# Fitting an antibody to a helix of mixed chemistry

A protein surface that mixes oily and charged side chains poses an awkward problem. A binder has to cover the hydrophobic groups without stranding the charges, which give up favorable contacts with water when buried. Our site, on a gamma carbonic anhydrase family protein from unclassified Elusimicrobiota, is such a surface: a helix and its neighboring loops. The binder is an antibody Fv.

Target sequence: MIREFGGHKPTIHPSAFVHETAEIIGKVTLEKNASVWPYCVLRGDIAEILIGEGTNIQDNTVIHTNEGKPSILGKGISVGHSVVLHGCTVKDHCIIGMGAILLDGTVVEEECIIGAGAVLSPNTKVAKGSMALGVPARVVRPLRLDEIEHILWNAQEYLRLSDAHRKTSRKIF

Starting antibody: VH: EVKLEESGGGLVQPGGSMKLSCAASGFDFSKVSMDWVRQSPEKGLEWVAEIKPKKYNYAIHYAESVKGRFTVSRDDSKSSVYLQMNSLRAEDTGIYYCSGNLNQYWGQGTLVTVSA VL: QVVLTQSPGIMSASPGEKVTITCSASSSVSFFYWFQQKPGTSPKLWIYSTSRLISGVPARFRGSGSGTSYSLTISRMEAEDAATYYCQQRSSYPITFGGGTKLEIK

The two are predicted to dock like this:
Amino acid sequence: MIREFGGHKPTIHPSAFVHETAEIIGKVTLEKNASVWPYCVLRGDIAEILIGEGTNIQDNTVIHTNEGKPSILGKGISVGHSVVLHGCTVKDHCIIGMGAILLDGTVVEEECIIGAGAVLSPNTKVAKGSMALGVPARVVRPLRLDEIEHILWNAQEYLRLSDAHRKTSRKIF
Amino acid sequence: EVKLEESGGGLVQPGGSMKLSCAASGFDFSKVSMDWVRQSPEKGLEWVAEIKPKKYNYAIHYAESVKGRFTVSRDDSKSSVYLQMNSLRAEDTGIYYCSGNLNQYWGQGTLVTVSA
Amino acid sequence: QVVLTQSPGIMSASPGEKVTITCSASSSVSFFYWFQQKPGTSPKLWIYSTSRLISGVPARFRGSGSGTSYSLTISRMEAEDAATYYCQQRSSYPITFGGGTKLEIK
């Protein structure tokens, strides 16, 4: 469901895919080919939320913000199932593993993989091209070329799949 | 520092057999796909075979021109990949490169000459 | 199999000149790769995933394209750019290379 709050309406590019069960509220921008999957909550009732071109937000993910701490996602990002993004910045071409938690002021630079279930403590910075794992998350190594290519491939697959959902998925009841 | 060193090339008669070896170091060999690529003046670069890592069940693919005659294998414990070449033909002549990780890594090549 | 046709086969360029090498695929591919090879050496991966430069590749290089049409561009030719360039697709087996473009410095 797409909702206005406090005089602010979400801005959703016509090519973006938003599943009918997702909740998108207030100061939320979805750029070209972005996708928001079932039961996601994007609540832009404090600072803004920006979802860049071709970024997918997978099932049950929650994105919120804090005063002066928007949630800004670049392009070509895959945000796994049941992720919590709260007042963080993720640069282009990253994978955020399912179940990860990114807290206020965290910055994930380009071409990173954040491991499933990882917790980025407030103000954590992850340098470009890094694999970060754990609770609290730490950079464990640089990514290999095949892992960077997988990031790009995964974002393309979600775009293809979102188109398939748009064309072939229908509510029955 | 990444290193790939091919060995086993040389002169062989048509119909003969030869086994190439490639020893790898400086990267996590067990996590990446390995390829054999050959080069000749007539055909340029020609992909020969790929063997995927354990994560993908060591899946193997061959170029049509070598299918049934060549066998690729790997030994992760020795960080090595091999190419068994049987029923060799003149058109198999070339420099054979061991290559890995989407052709990011390359060895120096080993010359295989198939001639009577 | 996907046939890659490179054009031109051989070309020369003066220092500072813009260079464009093209590669066309017989059917649509998703990701495209470019290799540089100098005489007596192994090929080097130069551009991966269509447009991404390998670390250490000069910023004057650019890869672009989609579908069946791809190109490698050098914004200003330098002497060390003289080499043979090969395109590659890995979207379907067999993996295939183009025939090469020999780039010479005038």

All structures and effects on binding here are computed, and none has been tested experimentally. Numbering runs sequentially along each chain rather than following an antibody scheme. Antibody residues are marked heavy or light, and the rest belong to the target. Each design is built on and compared with the current lead, initially the starting antibody.

## 1. Heavy Lys31Trp + light Arg52Met

Problem: Heavy Lys31 rests against Arg144. Light Arg52, in CDR-L2, hydrogen-bonds to His93 and forms a salt bridge with Glu111. Is replacing them harmful or helpful?

Solution: Harmful, the prediction suggests. The antibody repositions, with heavy Trp31 finding no lasting contact and light Met52 meeting Pro142. Methionine cannot form a salt bridge, which may have freed the antibody to move.

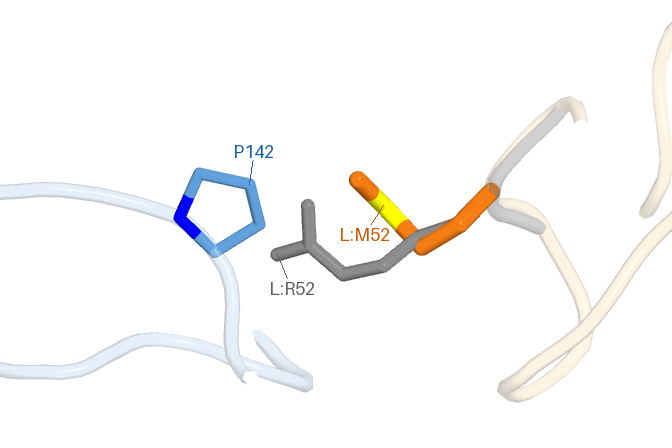
Light Arg52Met near target Pro142, with the old binder overlaid on the new pose; in close-ups, old side chains are gray, new ones orange and target residues blue. Only one of the repeated predictions is pictured each time, with dashes for its possible hydrogen bonds; some don't hold up in repeat predictions, and the text doesn't count them.

## 2. Heavy Asn101Leu + light Ser30Thr

Problem: Heavy Asn101, in CDR-H3, contacts Asp146, while light Ser30, in CDR-L1, grazes Gln156. How would you describe the impact of these substitutions on binding?

Solution: Positive, by the modeled estimate, and this becomes the current lead. Heavy Leu101 spans Arg144, Leu145 and Asp146, and light Thr30 brushes Trp153 and Gln156. Light Ile54 also reaches Leu145, though light Arg52 lets go of His93. Extra nonpolar contact around Leu145 is a plausible reason, but neither substitution is tested alone.

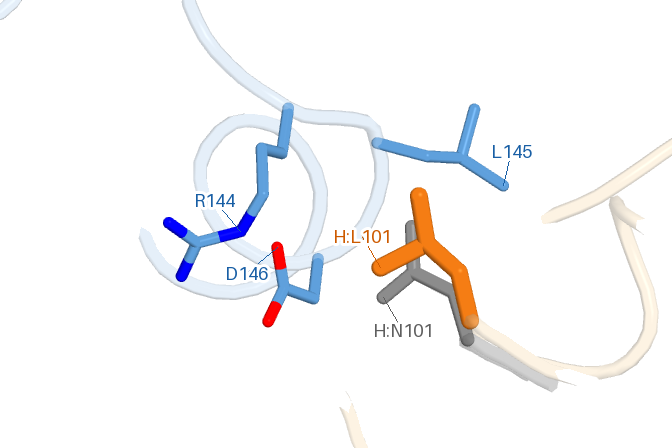
Heavy Asn101Leu beside target Arg144, Leu145 and Asp146.

## 3. Heavy Lys31Glu + heavy Leu101Asp + light Arg52His

Problem: Heavy Lys31 skims Arg144, heavy Leu101 covers Arg144 through Asp146, and light Arg52 pairs with Glu111 while touching Leu152. Does this variant weaken or strengthen the association?

Solution: It is predicted to weaken it greatly. Heavy Glu31 contacts Arg144, and heavy Asp101 hydrogen-bonds to the backbone of Leu145 and Asp146, but brings its negative charge close to that of Asp146. Light His52 keeps only Leu152. Repulsion and the lost salt bridge probably outweigh the new bonds.

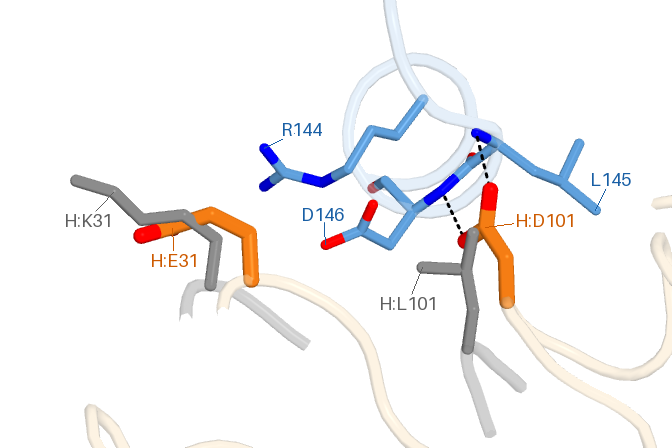
Heavy Leu101Asp and heavy Lys31Glu with target Arg144, Leu145 and Asp146.

## 4. Heavy Leu102Tyr + light Tyr33Arg + light Tyr48Val

Problem: Heavy Leu102 touches Leu145, Asp146 and Glu149. Light Tyr33 hydrogen-bonds to Glu149, and light Tyr48, a framework residue, leans on Leu145. Does changing them weaken or strengthen binding?

Solution: Weakens, as modeled. In an altered pose, heavy Tyr102 meets Ile148 and Glu149, while light Arg33 and light Val48 only graze Leu145. The arginine never pairs with Glu149, a reminder that opposite charges also need suitable geometry.

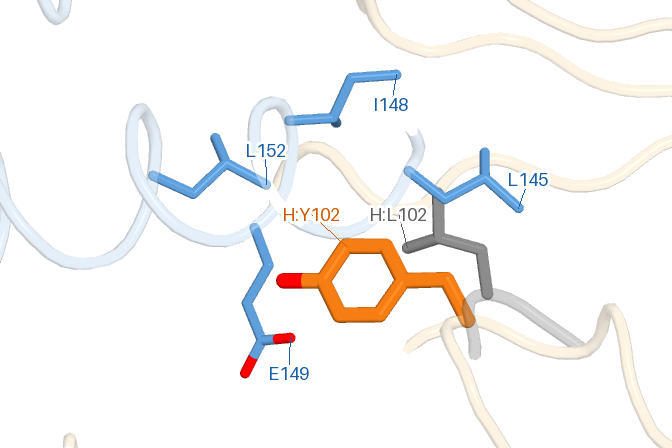
Heavy Leu102Tyr near target Leu145, Ile148, Glu149 and Leu152, with the old binder overlaid on the new pose.

## 5. Light Phe31Tyr + light Arg52Lys

Problem: Light Phe31 lies across Glu149, Leu152, Trp153 and Gln156, and light Arg52 bridges to Glu111. Are these conservative substitutions harmful or helpful?

Solution: Very harmful, according to the prediction. The antibody shifts, taking light Tyr31 away from Trp153 to His93, Glu111, Ile148 and Leu152. Light Lys52 hydrogen-bonds to the Lys128 backbone instead of pairing with Glu111. Keeping a ring and a positive charge seems insufficient, so exact shape may matter.

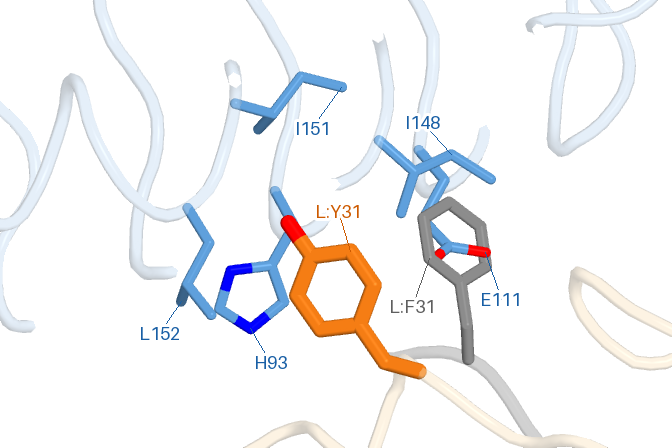
Light Phe31Tyr among target His93, Glu111, Ile148 and Leu152, with the old binder overlaid on the new pose.

## 6. Light Phe31Trp + light Tyr33Phe + light Tyr48Arg

Problem: Light Phe31 covers Leu152 and Trp153, light Tyr33 bonds to Glu149, and light Tyr48 contacts Leu145. What impact do these substitutions have on binding?

Solution: Strongly negative, the modeling indicates. The pose changes, and light Trp31 trades Trp153 and Gln156 for Glu111 and Ile148. Light Arg48 keeps Leu145 and bonds to the Leu143 backbone. Light Phe33 lacks the hydroxyl that held Glu149, likely part of the cost.

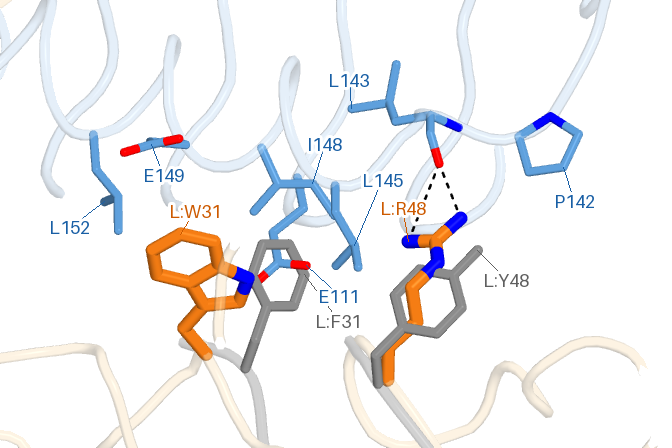
Light Phe31Trp and light Tyr48Arg near target Glu111, Leu143, Leu145 and Leu152, with the old binder overlaid on the new pose.

## 7. Light Tyr33Asp + light Arg52Gly

Problem: Light Tyr33 and light Arg52 engage Glu149 and Glu111, respectively. Does a variant with smaller residues here weaken or strengthen the association?

Solution: The computed association weakens. The antibody sits differently, and neither new residue holds on to the target. Glycine has no side chain to offer, and aspartate is presumably a poor partner for a glutamate.

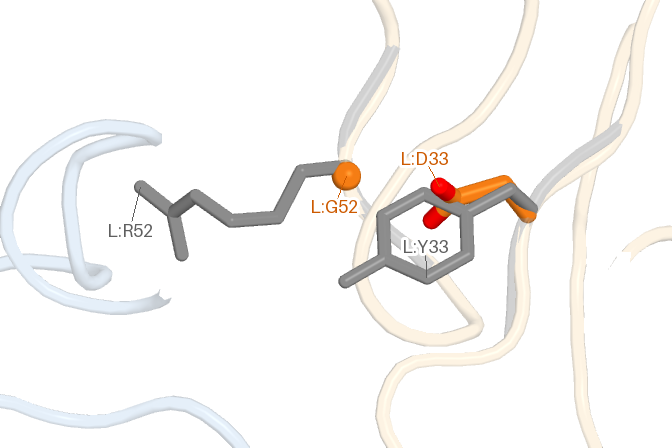
Light Arg52Gly and light Tyr33Asp, with the old binder overlaid on the new pose and no target residue near enough to draw.

## 8. Light Phe31Glu + light Ser49Asp

Problem: Light Phe31 covers the Leu152 and Trp153 patch, and light Ser49, in CDR-L2, hydrogen-bonds to Glu149. Does making both acidic weaken or strengthen binding?

Solution: Weakens, and the predicted loss is large. In the rearranged complex, both acids sit close to the negative Glu111, although light Glu31 makes a backbone hydrogen bond with it. This acidic neighborhood appears to resist further negative charge.

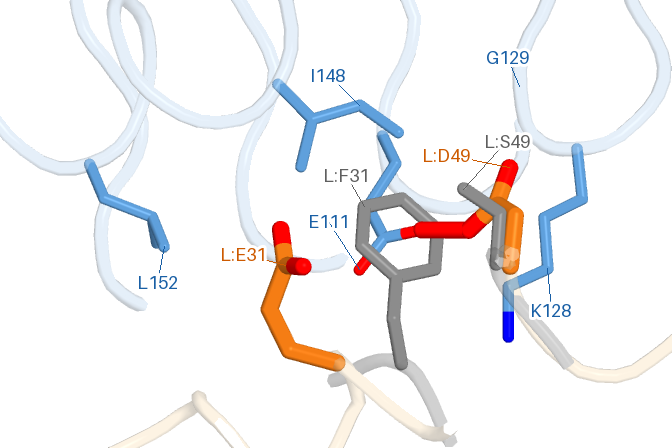
Light Phe31Glu and light Ser49Asp near target Glu111, Ile148 and Leu152, with the old binder overlaid on the new pose.

## 9. Heavy Lys31Ala + heavy Val32Ile + light Phe32Met

Problem: Heavy Lys31 and heavy Val32, in CDR-H1, only skim Arg144, and light Phe32 has no consistent target contact. Are these substitutions harmful or helpful?

Solution: Helpful, apparently: predicted binding improves, making this the current lead. Heavy Ile32 settles against Arg144, heavy Ala31 still skims it, and light Met32 remains out of contact. Light Arg52 regains its His93 bond, while light Phe31 loses Glu149. Isoleucine's extra carbon may help, as may removing a positive charge near Arg144.

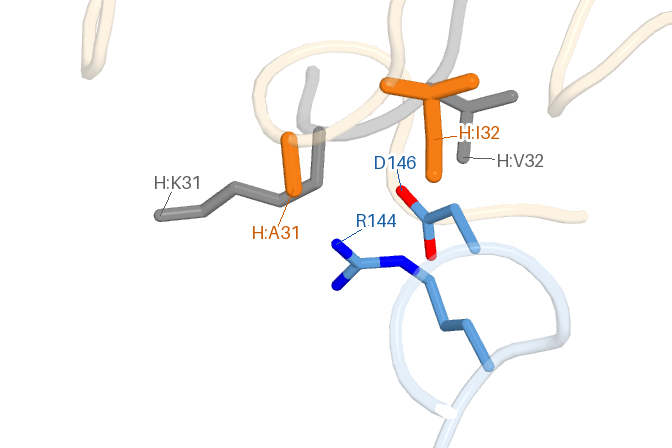
Heavy Val32Ile and heavy Lys31Ala beside target Arg144 and Asp146.

## 10. Heavy Ala31Lys + light Arg52Phe

Problem: Heavy Ala31 grazes Arg144, and light Arg52 engages His93, Glu111 and Leu152. How would you describe the impact of these substitutions?

Solution: Sharply negative in the modeled complex. The pose moves, leaving heavy Lys31 without a partner and light Phe52 against Lys128 and Gly129. Earlier leads accommodated this lysine, so losing the arginine is the likelier cause.

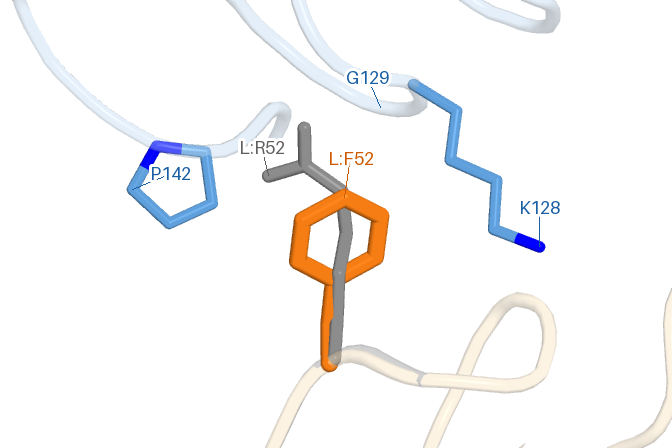
Light Arg52Phe near target Lys128, Gly129 and Pro142, with the old binder overlaid on the new pose.

## 11. Heavy Ile32Asp + heavy Leu102Arg

Problem: Heavy Ile32 contacts Arg144, and heavy Leu102 contacts Asp146 and Glu149. Does a variant with complementary charges weaken or strengthen the association?

Solution: It is expected to weaken it substantially. Salt bridges do form, from heavy Asp32 to Arg144 and from heavy Arg102 to Glu149. However, heavy Leu101 and light Ile54 both lose Leu145. The ion pairs may not repay the lost hydrophobic contact and the cost of shedding water.

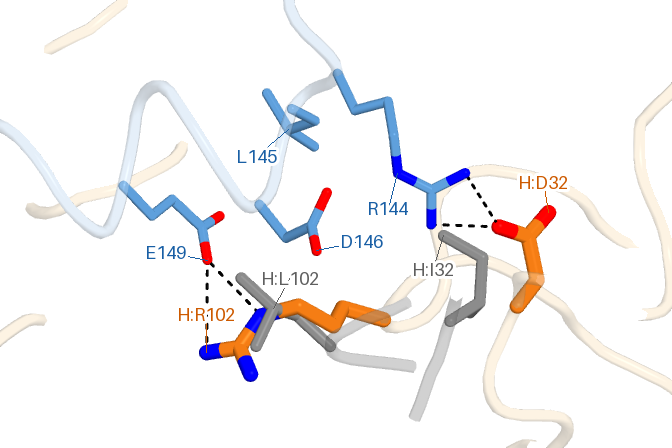
Heavy Leu102Arg and heavy Ile32Asp with target Arg144, Leu145, Asp146 and Glu149.

## 12. Light Phe31Ile + light Tyr48His

Problem: Light Phe31 touches Leu152, Trp153 and Gln156, while light Tyr48 rests on Leu145. Does replacing them weaken or strengthen binding?

Solution: Weakens, by the computed estimate. Light His48 keeps Leu145 and adds a hydrogen bond to Glu149, but light Ile31 merely brushes Glu149, and light Ile54 leaves Leu145. Isoleucine probably cannot cover the patch as a flat ring does.

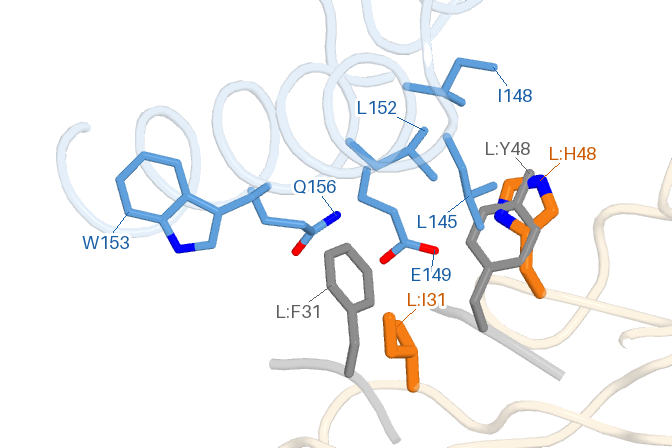
Light Tyr48His and light Phe31Ile near target Leu145, Glu149, Leu152 and Trp153.

## 13. Heavy Leu101Arg + heavy Leu102Phe

Problem: Together, heavy Leu101 and heavy Leu102 cover Arg144, Leu145, Asp146 and Glu149. Are larger side chains harmful or helpful?

Solution: Predicted to be very harmful. No reliable binding arrangement emerges, so contacts cannot explain the result. Crowding, or a positive charge near Arg144, is only a guess.

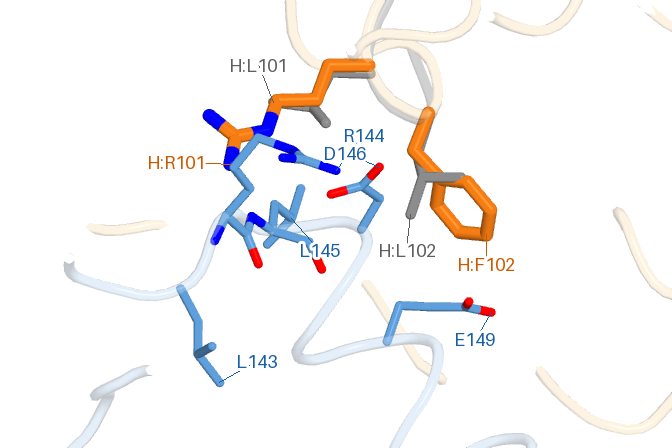
Heavy Leu102Phe and heavy Leu101Arg overlaid on the earlier design's pose, near target Arg144, Leu145, Asp146 and Glu149.

## 14. Heavy Tyr56Lys + heavy Gln104Ala

Problem: Heavy Tyr56, in CDR-H2, makes no persistent target contact, and heavy Gln104, in CDR-H3, touches Leu145. What is the impact of these substitutions on binding?

Solution: Positive, the prediction says, and this becomes the current lead. Heavy Lys56 stays out of contact, and heavy Ala104 only grazes Leu145. The contacts do not explain the gain.

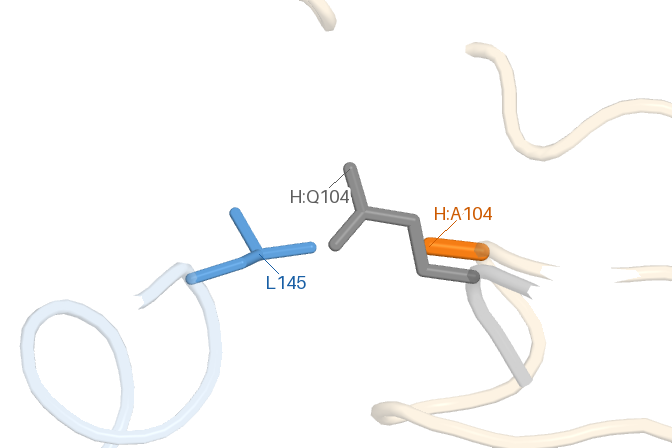
Heavy Gln104Ala beside target Leu145.

## 15. Light Phe31Tyr + light Tyr48Met

Problem: Light Phe31 still covers Leu152, Trp153 and Gln156, and light Tyr48 still meets Leu145. Does this variant weaken or strengthen the association?

Solution: The predicted association is much weaker, and the antibody's placement is too uncertain to read contacts. Light Phe31Tyr also features in design 5, which casts suspicion on the added hydroxyl without isolating it.

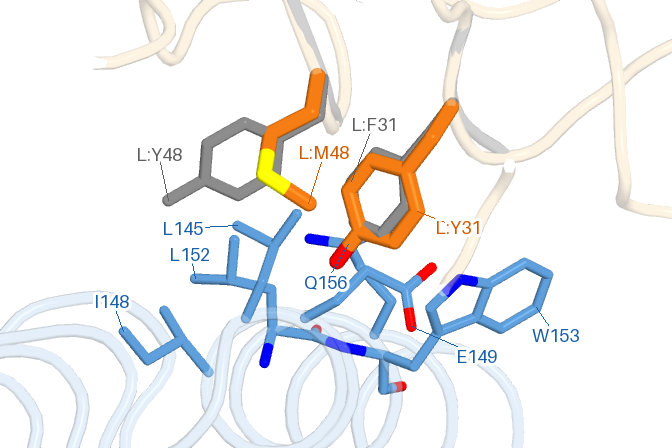
Light Phe31Tyr and light Tyr48Met overlaid on the earlier design's pose, near target Leu145, Leu152 and Trp153.

## What this target wants

Design 14 is the best overall, with a confidently modeled interface and predicted binding far better than at the start. It carries heavy Lys31Ala + Val32Ile + Tyr56Lys + Asn101Leu + Gln104Ala and light Ser30Thr + Phe32Met.

Final antibody: VH: EVKLEESGGGLVQPGGSMKLSCAASGFDFSAISMDWVRQSPEKGLEWVAEIKPKKKNYAIHYAESVKGRFTVSRDDSKSSVYLQMNSLRAEDTGIYYCSGLLNAYWGQGTLVTVSA VL: QVVLTQSPGIMSASPGEKVTITCSASSSVTFMYWFQQKPGTSPKLWIYSTSRLISGVPARFRGSGSGTSYSLTISRMEAEDAATYYCQQRSSYPITFGGGTKLEIK

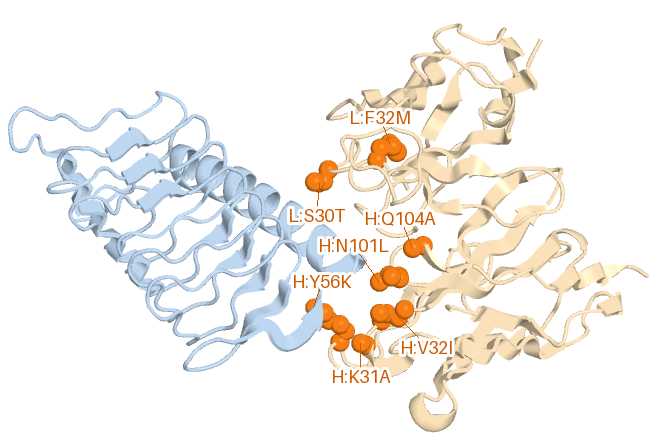
The final complex, with the target pale blue, the binder pale orange and side chains changed from the start as orange spheres.

Because substitutions always come in groups, preferences at single positions are inferences. The predictions favor aliphatic side chains on the heavy chain: Ile32 against target Arg144, and Leu101 and Leu102 across target Leu145, Asp146 and Glu149. Light Tyr48 and light Ile54 add cover over Leu145. Further along the helix, light Phe31 suits Leu152 and Trp153, with the small light Thr30 beside Trp153 and Gln156.

The favored polar anchors are light Tyr33, whose hydroxyl bonds to Glu149, and light Arg52, which pairs with Glu111. Every design replacing either fares worse, as does every design replacing light Phe31, light Tyr48 or heavy Leu102.

The predictions argue against placing acids near target Glu111 or Asp146, enlarging the CDR-H3 leucines, or trading hydrophobic contact around Leu145 for new salt bridges.